Q: The target is a fibronectin-binding protein from Hyphomicrobiales.

Target sequence: MIRTICAVLALNLAAPALADTLKLASTYDEVGTNADGSKYTGTATVDVISDTTFSIKWKIGSTVYSGFGMRRGDMLAATYQVNGQPGLIIYTVGDGGVLTGNWSIRGENGNGTDRLTPRN

Starting minibinder: DEYLSELVDIVQELSDARDDKDAGIAVAKKLLKTLDKYGQDGEFTKEIKKALKKLEDASDADAKAKRKDIEDLLIEYIHEYVEEQEAQ

The two are predicted to dock like this:
């Protein structure tokens, strides 16, 4: 019978609140809907700038739109312009890194949707 | 940037209010409180106050359009804010 009291000092390292680090793909397949219900397809490319910032380009047909955005956990928000009107898109990151977003453009009634699926 | 993050949340809340006039008013008041929290009292604050009064005075039938006007002002402000930070 062994009665040994071993006092193990467990150092609880208080980790700082870690920013949720999103691993974004570089390229995505894009499908979306305009506010009137019409559909579009394209591609998107994402360039991570920092832990909380990124740039994004959407190519729809021959047109390329450029945006700059920020992320907070599973939320990504990006600003862009369409024909001189500012827009905002808000994505949520889901399973498999799929980005599901809603967008609004100044002066357009209603909202569109956008879904980005990582490319292999 | 907590200010930008809070403004983005408010855009989503404005959109989610849809045609609910009271919800739109509540979110617009939250926007004014957020602007005050970050020491913002310039022309954008004045524009939001004017647009909020128009929403408060609107009929229920017009409320969605008046809420969208506030949303549009905020989207434009966010875009300009981000551009100014990038130019710096």
């Amino acid at each position: 019978m062994i009665r040994t009291i071993c006092a193990v000092l467990a150092l609880n390292l208080a980790a700082p609140a870690l920013a949720d680090t999103l691993k974004l793909a570089s390229t995505y397949d894009e499908v979306g809907t305009n506010a009137d219900g019409s559909k579009y397809t394209g591609t998107a490319t994402v360039d991570v700038i920092s832990d909380t910032t990124f740039s994004i380009k959407w190519k729809i047909g021959s047109t390329v739109y450029s945006g700059f955005g920020m992320r907070r956990g599973d939320m990504l928000a990006a600003t862009y312009q369409v024909n001189g009107q500012p827009g905002l898109i808000i994505y949520t990151v889901g399973d498999g890194g799929v980005l599901t977003g809603n967008w609004s453009i100044r002066g357009e009634n209603g909202n569109g949707t956008d879904r980005l699926t990582p490319r292999n | 940037d907590e200010y930008l993050s809070e403004l983005v949340d408010i855009v989503q809340e404005l959109s989610d209010a849809r045609d609910d006039k009271d919800a739109g008013i509540a979110v617009a008041k939250k926007l004014l409180k957020t602007l005050d929290k970050y020491g913002q009292d310039g022309e954008f604050t004045k524009e939001i106050k004017k647009a909020l009064k128009k929403l408060e005075d609107a009929s229920d039938a017009d409320a969605k359009a008046k809420r969208k006007d506030i949303e549009d002002l905020l989207i434009e402000y966010i875009h300009e804010y981000v551009e100014e930070q990038e130019a710096q």

All structures and binding effects here are computed predictions, not measurements.

The first round is I78R, in helix 4 of the binder, which has no reliable pose to show contacts. What happens to complex formation?

A: It is predicted to be disfavoured. There is still no dependable pose to explain why, and the starting design stays.

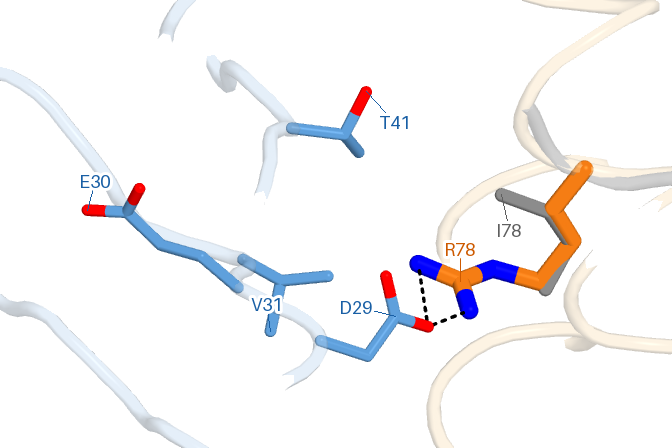
I78R, with the old binder overlaid on the new pose, shows the old side chain in gray, the new in orange, and target D29, E30, V31 and T41 in blue. Here and below, any dashes link polar atoms that lie close in one sampled model; the description keeps to bonds found in a majority of the models.

Q: E71K + Y77H + V82L changes three helix 4 residues, also without assignable contacts. Is the effect on affinity positive, negative or null?

A: Strongly positive in the prediction, making this the best design so far. Binder K71 hydrogen-bonds to target S104 and N111, L82 nestles against target F68, M70, A78 and T79, and H77 finds no lasting partner. Polar and hydrophobic anchors may together settle the helix, though this round isolates neither.

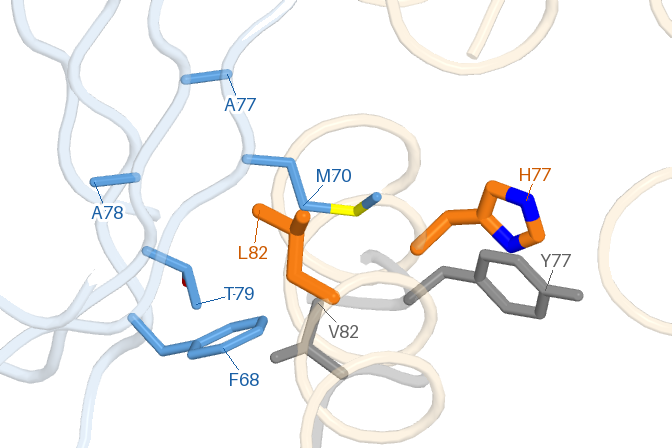
V82L and Y77H are shown with target F68, M70, A77, A78 and T79.

Q: Binder V8, in helix 1, touches target I90, while loop residue R18 has no regular partner. Could V8N + R18E cost some grip?

A: Yes, the predicted grip loosens sharply, and no reliable pose remains. Asparagine may suit the hydrophobic contact poorly, but the charge reversal could also matter. Both are dropped.

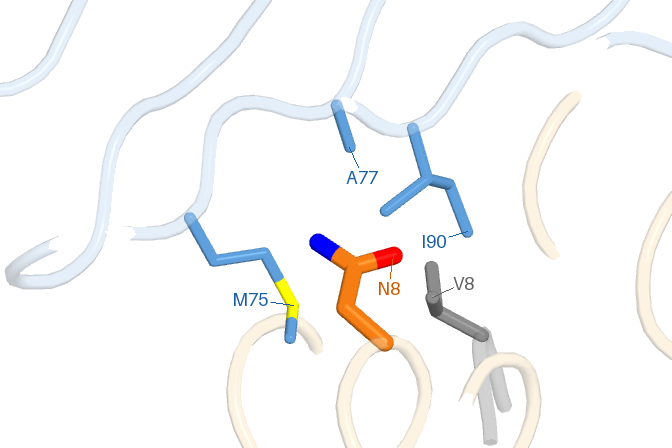
V8N is shown with target M75, A77 and I90.

Q: Does V8I, at that same contact with target I90, reduce the hold?

A: Yes, the modelled hold is reduced, so valine stays. Isoleucine reaches target A77 as well as I90, so the contacts do not explain the loss.

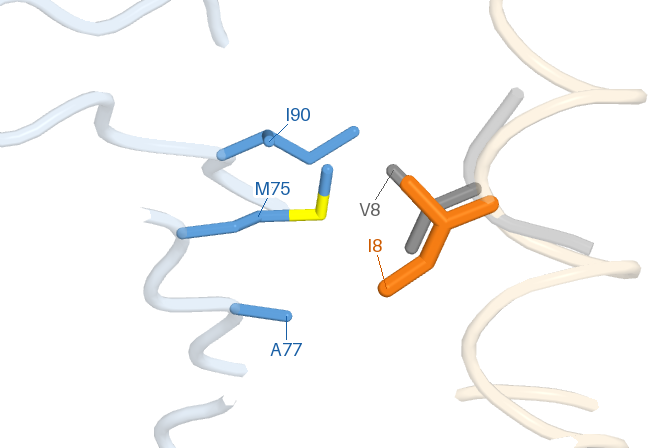
V8I is shown with target M75, A77 and I90.

Q: Binder L4, in helix 1, rests against target M70. How does L4F affect complex formation?

A: It is predicted to be greatly favoured, and F4 is carried forward. The ring spans target M70, M75 and A77, probably filling this hydrophobic patch better. Binder V8 also gains target A77, and binder I75 gains target P86.

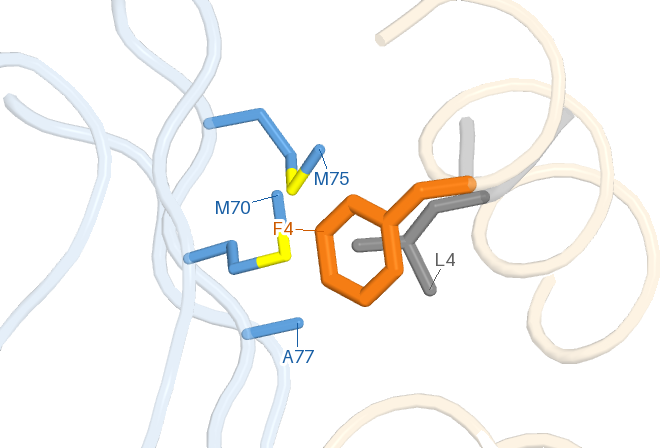
L4F is shown with target M70, M75 and A77.

Q: E2P + F4L replaces that ring and binder E2, which forms a salt bridge with target R72. Which way does affinity move?

A: Predicted affinity falls steeply, so neither is kept. P2 has no steady partner, L4 reaches only target M70, and the contacts just gained disappear. Undoing L4F could suffice to explain this, leaving proline's share unclear.

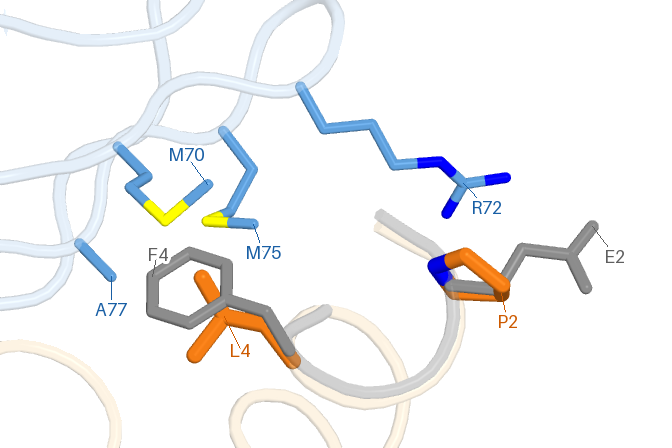
F4L and E2P are shown with target M70, R72, M75 and A77.

Q: Binder E76, in helix 4, forms a salt bridge with target R106. Could E76G loosen the grip?

A: No, the predicted grip stays about the same, and the best design so far keeps E76. Glycine only grazes target P86 and R106, suggesting that the bridge adds little.

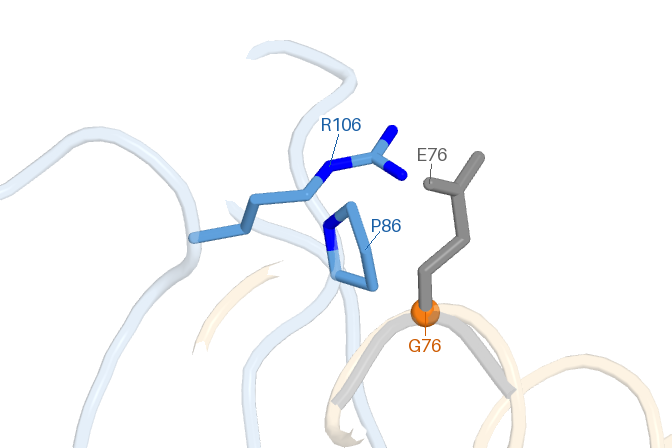
E76G is shown with target P86 and R106.

Q: Binder L82 now lies against target F68, M70 and T79. Does L82V reduce the hold?

A: Yes, the computed hold weakens, so leucine stays. Valine touches only target F68 and seems too short to span the patch. The salt bridge from binder E2 to target R72 also goes.

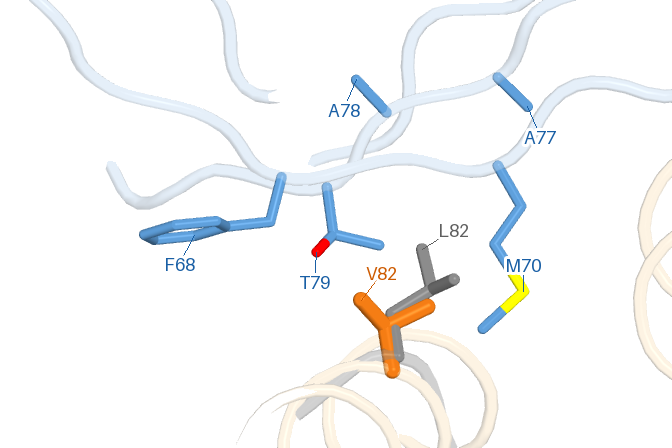
L82V is shown with target F68, M70, A77, A78 and T79.

Q: Binder E2 pairs with target R72. In helix 4, D72 touches target R106 and hydrogen-bonds to the G107 backbone, while H79 hydrogen-bonds to target T79 and Q81 and touches P86. What does E2Q + D72Q + H79Q do to complex formation?

A: It is predicted to be heavily disfavoured, with no trustworthy pose, and the changes are discarded. Glutamine may fail to reproduce the charges or bonding geometry, but no single change can be blamed.

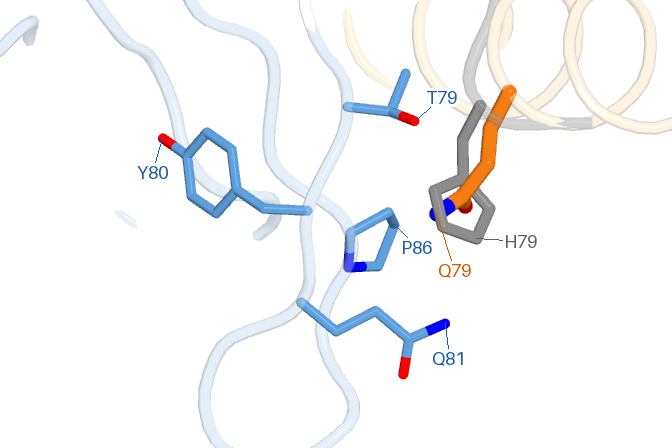
H79Q is shown with target T79, Y80, Q81 and P86.

Q: D72L + Q85L replaces that same aspartate and a helix 4 glutamine touching target M70. Is the effect on affinity positive, negative or null?

A: Strongly negative, as modelled, and neither is kept. The pose becomes uncertain. Leucine's side chain cannot hydrogen-bond to target G107, a plausible cause, although Q85L may contribute.

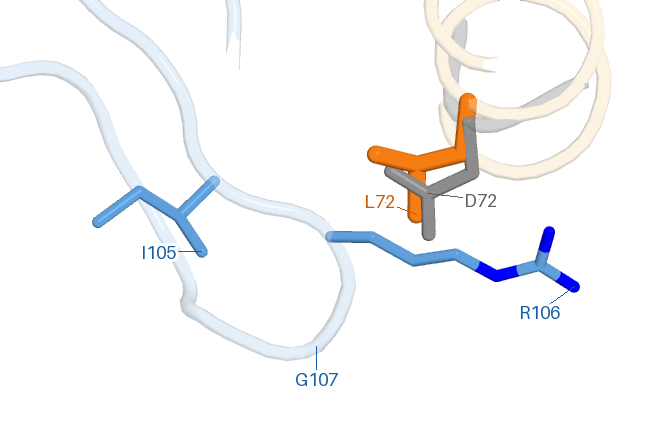
D72L is shown with target I105, R106 and G107.

Q: In helix 1, binder S5 touches target R72, and V8 meets target M75, A77 and I90. Could S5H + V8I cost some grip?

A: No, the predicted grip tightens, giving a new best design so far. H5 reaches target M75 alongside R72, and I8 adds target L88, while binder F4 gives up M75. Since V8I alone was unfavourable earlier, either histidine supplies the gain or isoleucine benefits from its new neighbours, F4 and H5.

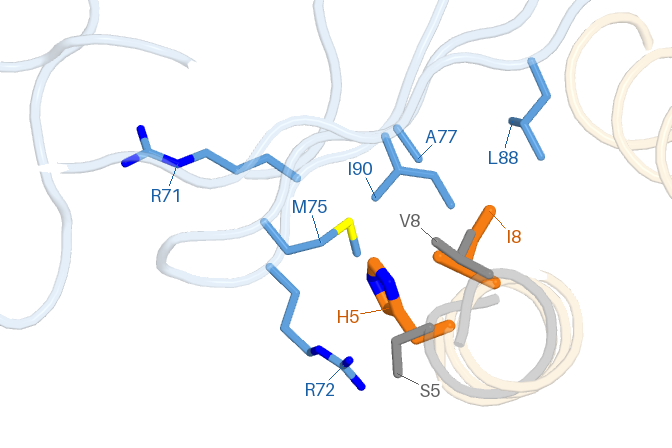
V8I and S5H are shown with target R72, M75, A77, L88 and I90.

Q: Binder H5 touches target R72 and M75, V11 in helix 1 meets target L88 and I90, and L82 covers target F68, M70, A78 and T79. Does H5S + V11T + L82V reduce the hold?

A: Yes, the expected hold is far weaker, so all are dropped. On the target, S5 retains only R72, T11 only L88, and V82 only F68. Binder H79 also loses its hydrogen bond to target T79. Thinner packing across both helices probably adds up.

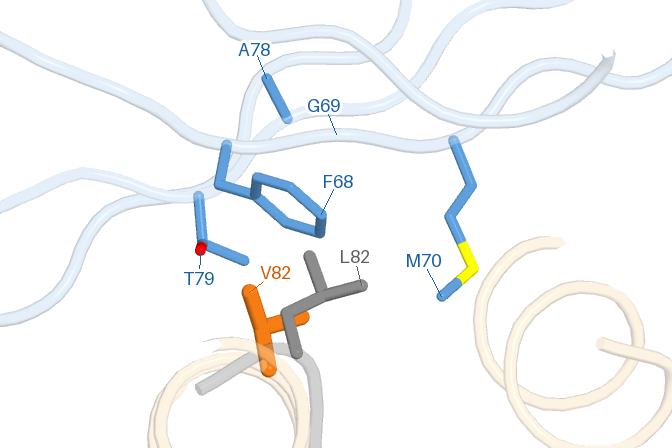
L82V is shown with target F68, M70, A78 and T79.

Q: H79F + L82E replaces that leucine and the histidine bonded to target T79 and Q81. How does complex formation fare?

A: It is predicted to be strongly disfavoured, and both are rejected. The binder shifts, with F79 against target V31, G32, T33 and K39, and E82 forming a salt bridge with target R115. Losing hydrogen bonds while bringing charge to a hydrophobic patch likely undermines the earlier pose.

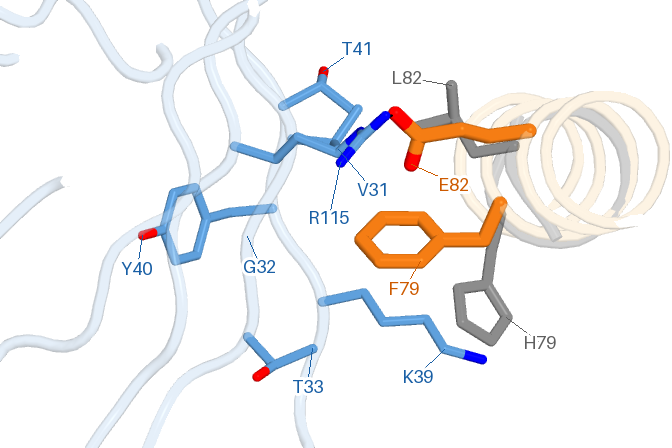
H79F and L82E, with the old binder overlaid on the new pose, are shown with target V31, G32, T33, K39 and R115.

Q: Binder F4 contacts target M70 and A77, and binder I78 contacts target L88. Which way does F4M + I78A move affinity?

A: Sharply down in the prediction, so neither stays. M4 merely brushes target A77, A78 still reaches target L88, and other helix 1 contacts rearrange. Losing the ring and shrinking residue 78 may both loosen the packing.

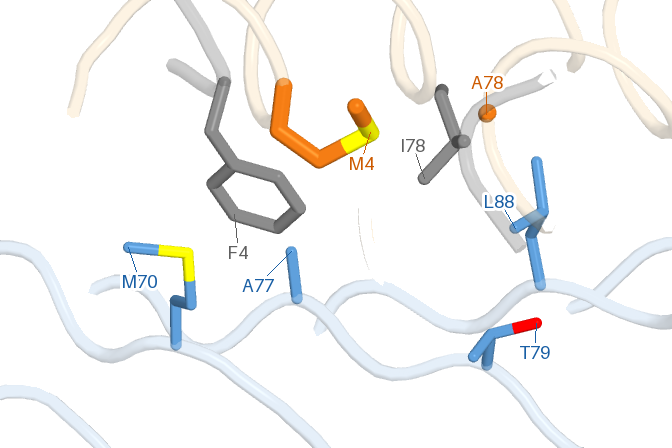
I78A and F4M are shown with target M70, A77, T79 and L88.

Q: Binder I8 meets target M75, A77, L88 and I90, and L82 covers the patch by target F68. Could I8Y + L82F cost some grip?

A: Yes, the modelled grip loosens greatly, and both are dropped. Y8 loses target M75, F82 trades target F68 for G69 and A77, and binder F4 and V11 shed contacts too. The rings may be too bulky to seat together.

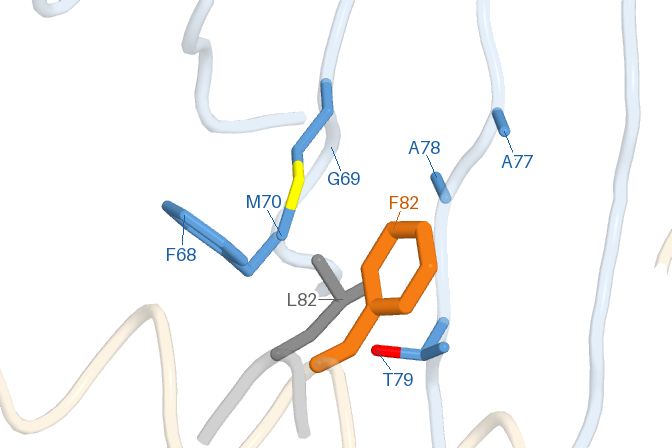
L82F is shown with target F68, G69, M70, A77, A78 and T79.

Q: Binder F4 touches target M70 and A77. In helix 4, I75 lies against target P86, G87, L88 and S104, and E86 against target F68. Does F4Y + I75Y + E86R reduce the hold?

A: Yes, the predicted hold is much reduced, and none is kept. Tyrosine might crowd the space around residue 75, but with three changes and no reliable pose, that is a guess.

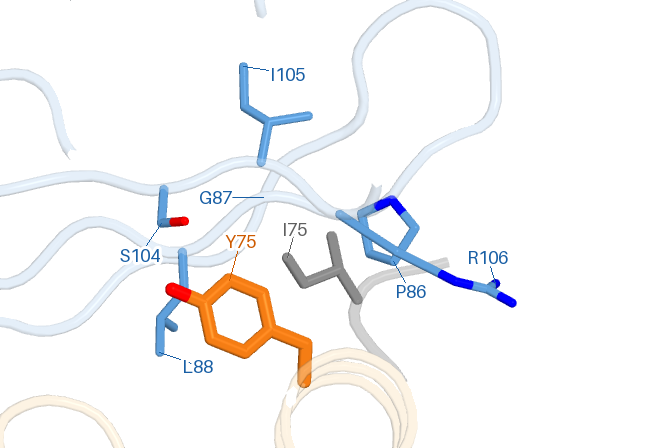
I75Y is shown with target P86, G87, L88 and S104.

Q: Binder H79 bonds to target T79 and Q81 and touches P86. What does H79V alone do to complex formation?

A: It is predicted to be strongly disfavoured, so histidine stays. Valine still touches target T79 and P86 but makes neither hydrogen bond, and helix 1 loses some packing. This position appears to need histidine's reach and polarity.

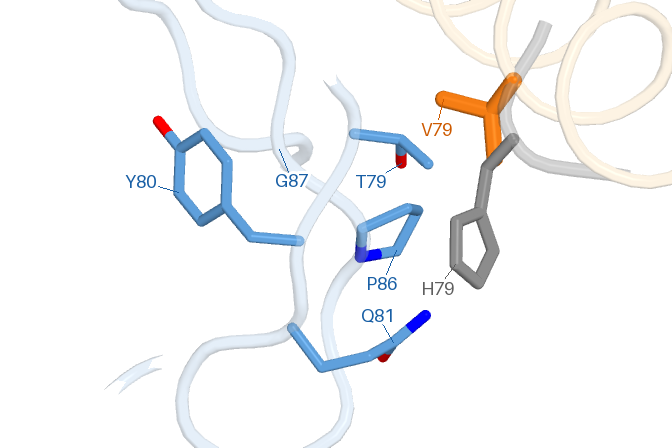
H79V is shown with target T79, Q81 and P86.

Q: Which design is best overall?

A: The one carrying L4F + S5H + V8I + E71K + Y77H + V82L, predicted to bind far better than the start, with a confidently modelled interface.

Final sequence: DEYFHELIDIVQELSDARDDKDAGIAVAKKLLKTLDKYGQDGEFTKEIKKALKKLEDASDADAKAKRKDIKDLLIEHIHEYLEEQEAQ

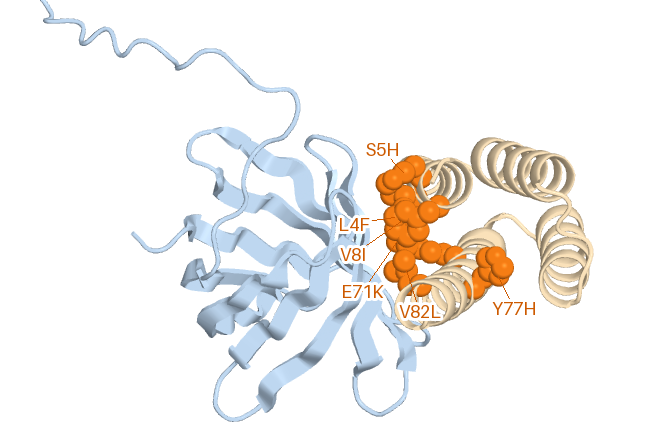
The whole complex shows the target in pale blue and the binder in pale orange, with side chains changed from the start as orange spheres.

Q: What does this target want from a binder?

A: The predictions favour two helices covering the target's hydrophobic strand residues F68, M70, M75, A77, L88 and I90. On the binder, single changes support phenylalanine at 4, leucine at 82 and a hydrogen-bonding histidine at 79. Combined changes suggest, less firmly, histidine at 5, aliphatic side chains at 8, 11, 75 and 78, and K71 and D72 bonding to target S104, N111 and G107. The salt bridge from binder E76 looks dispensable.

The predictions disfavour smaller side chains at 4, 79 and 82. Grouped changes also caution against polar replacements at 8 and 11, charge at 82, and bulky rings at 8, 75 and 82.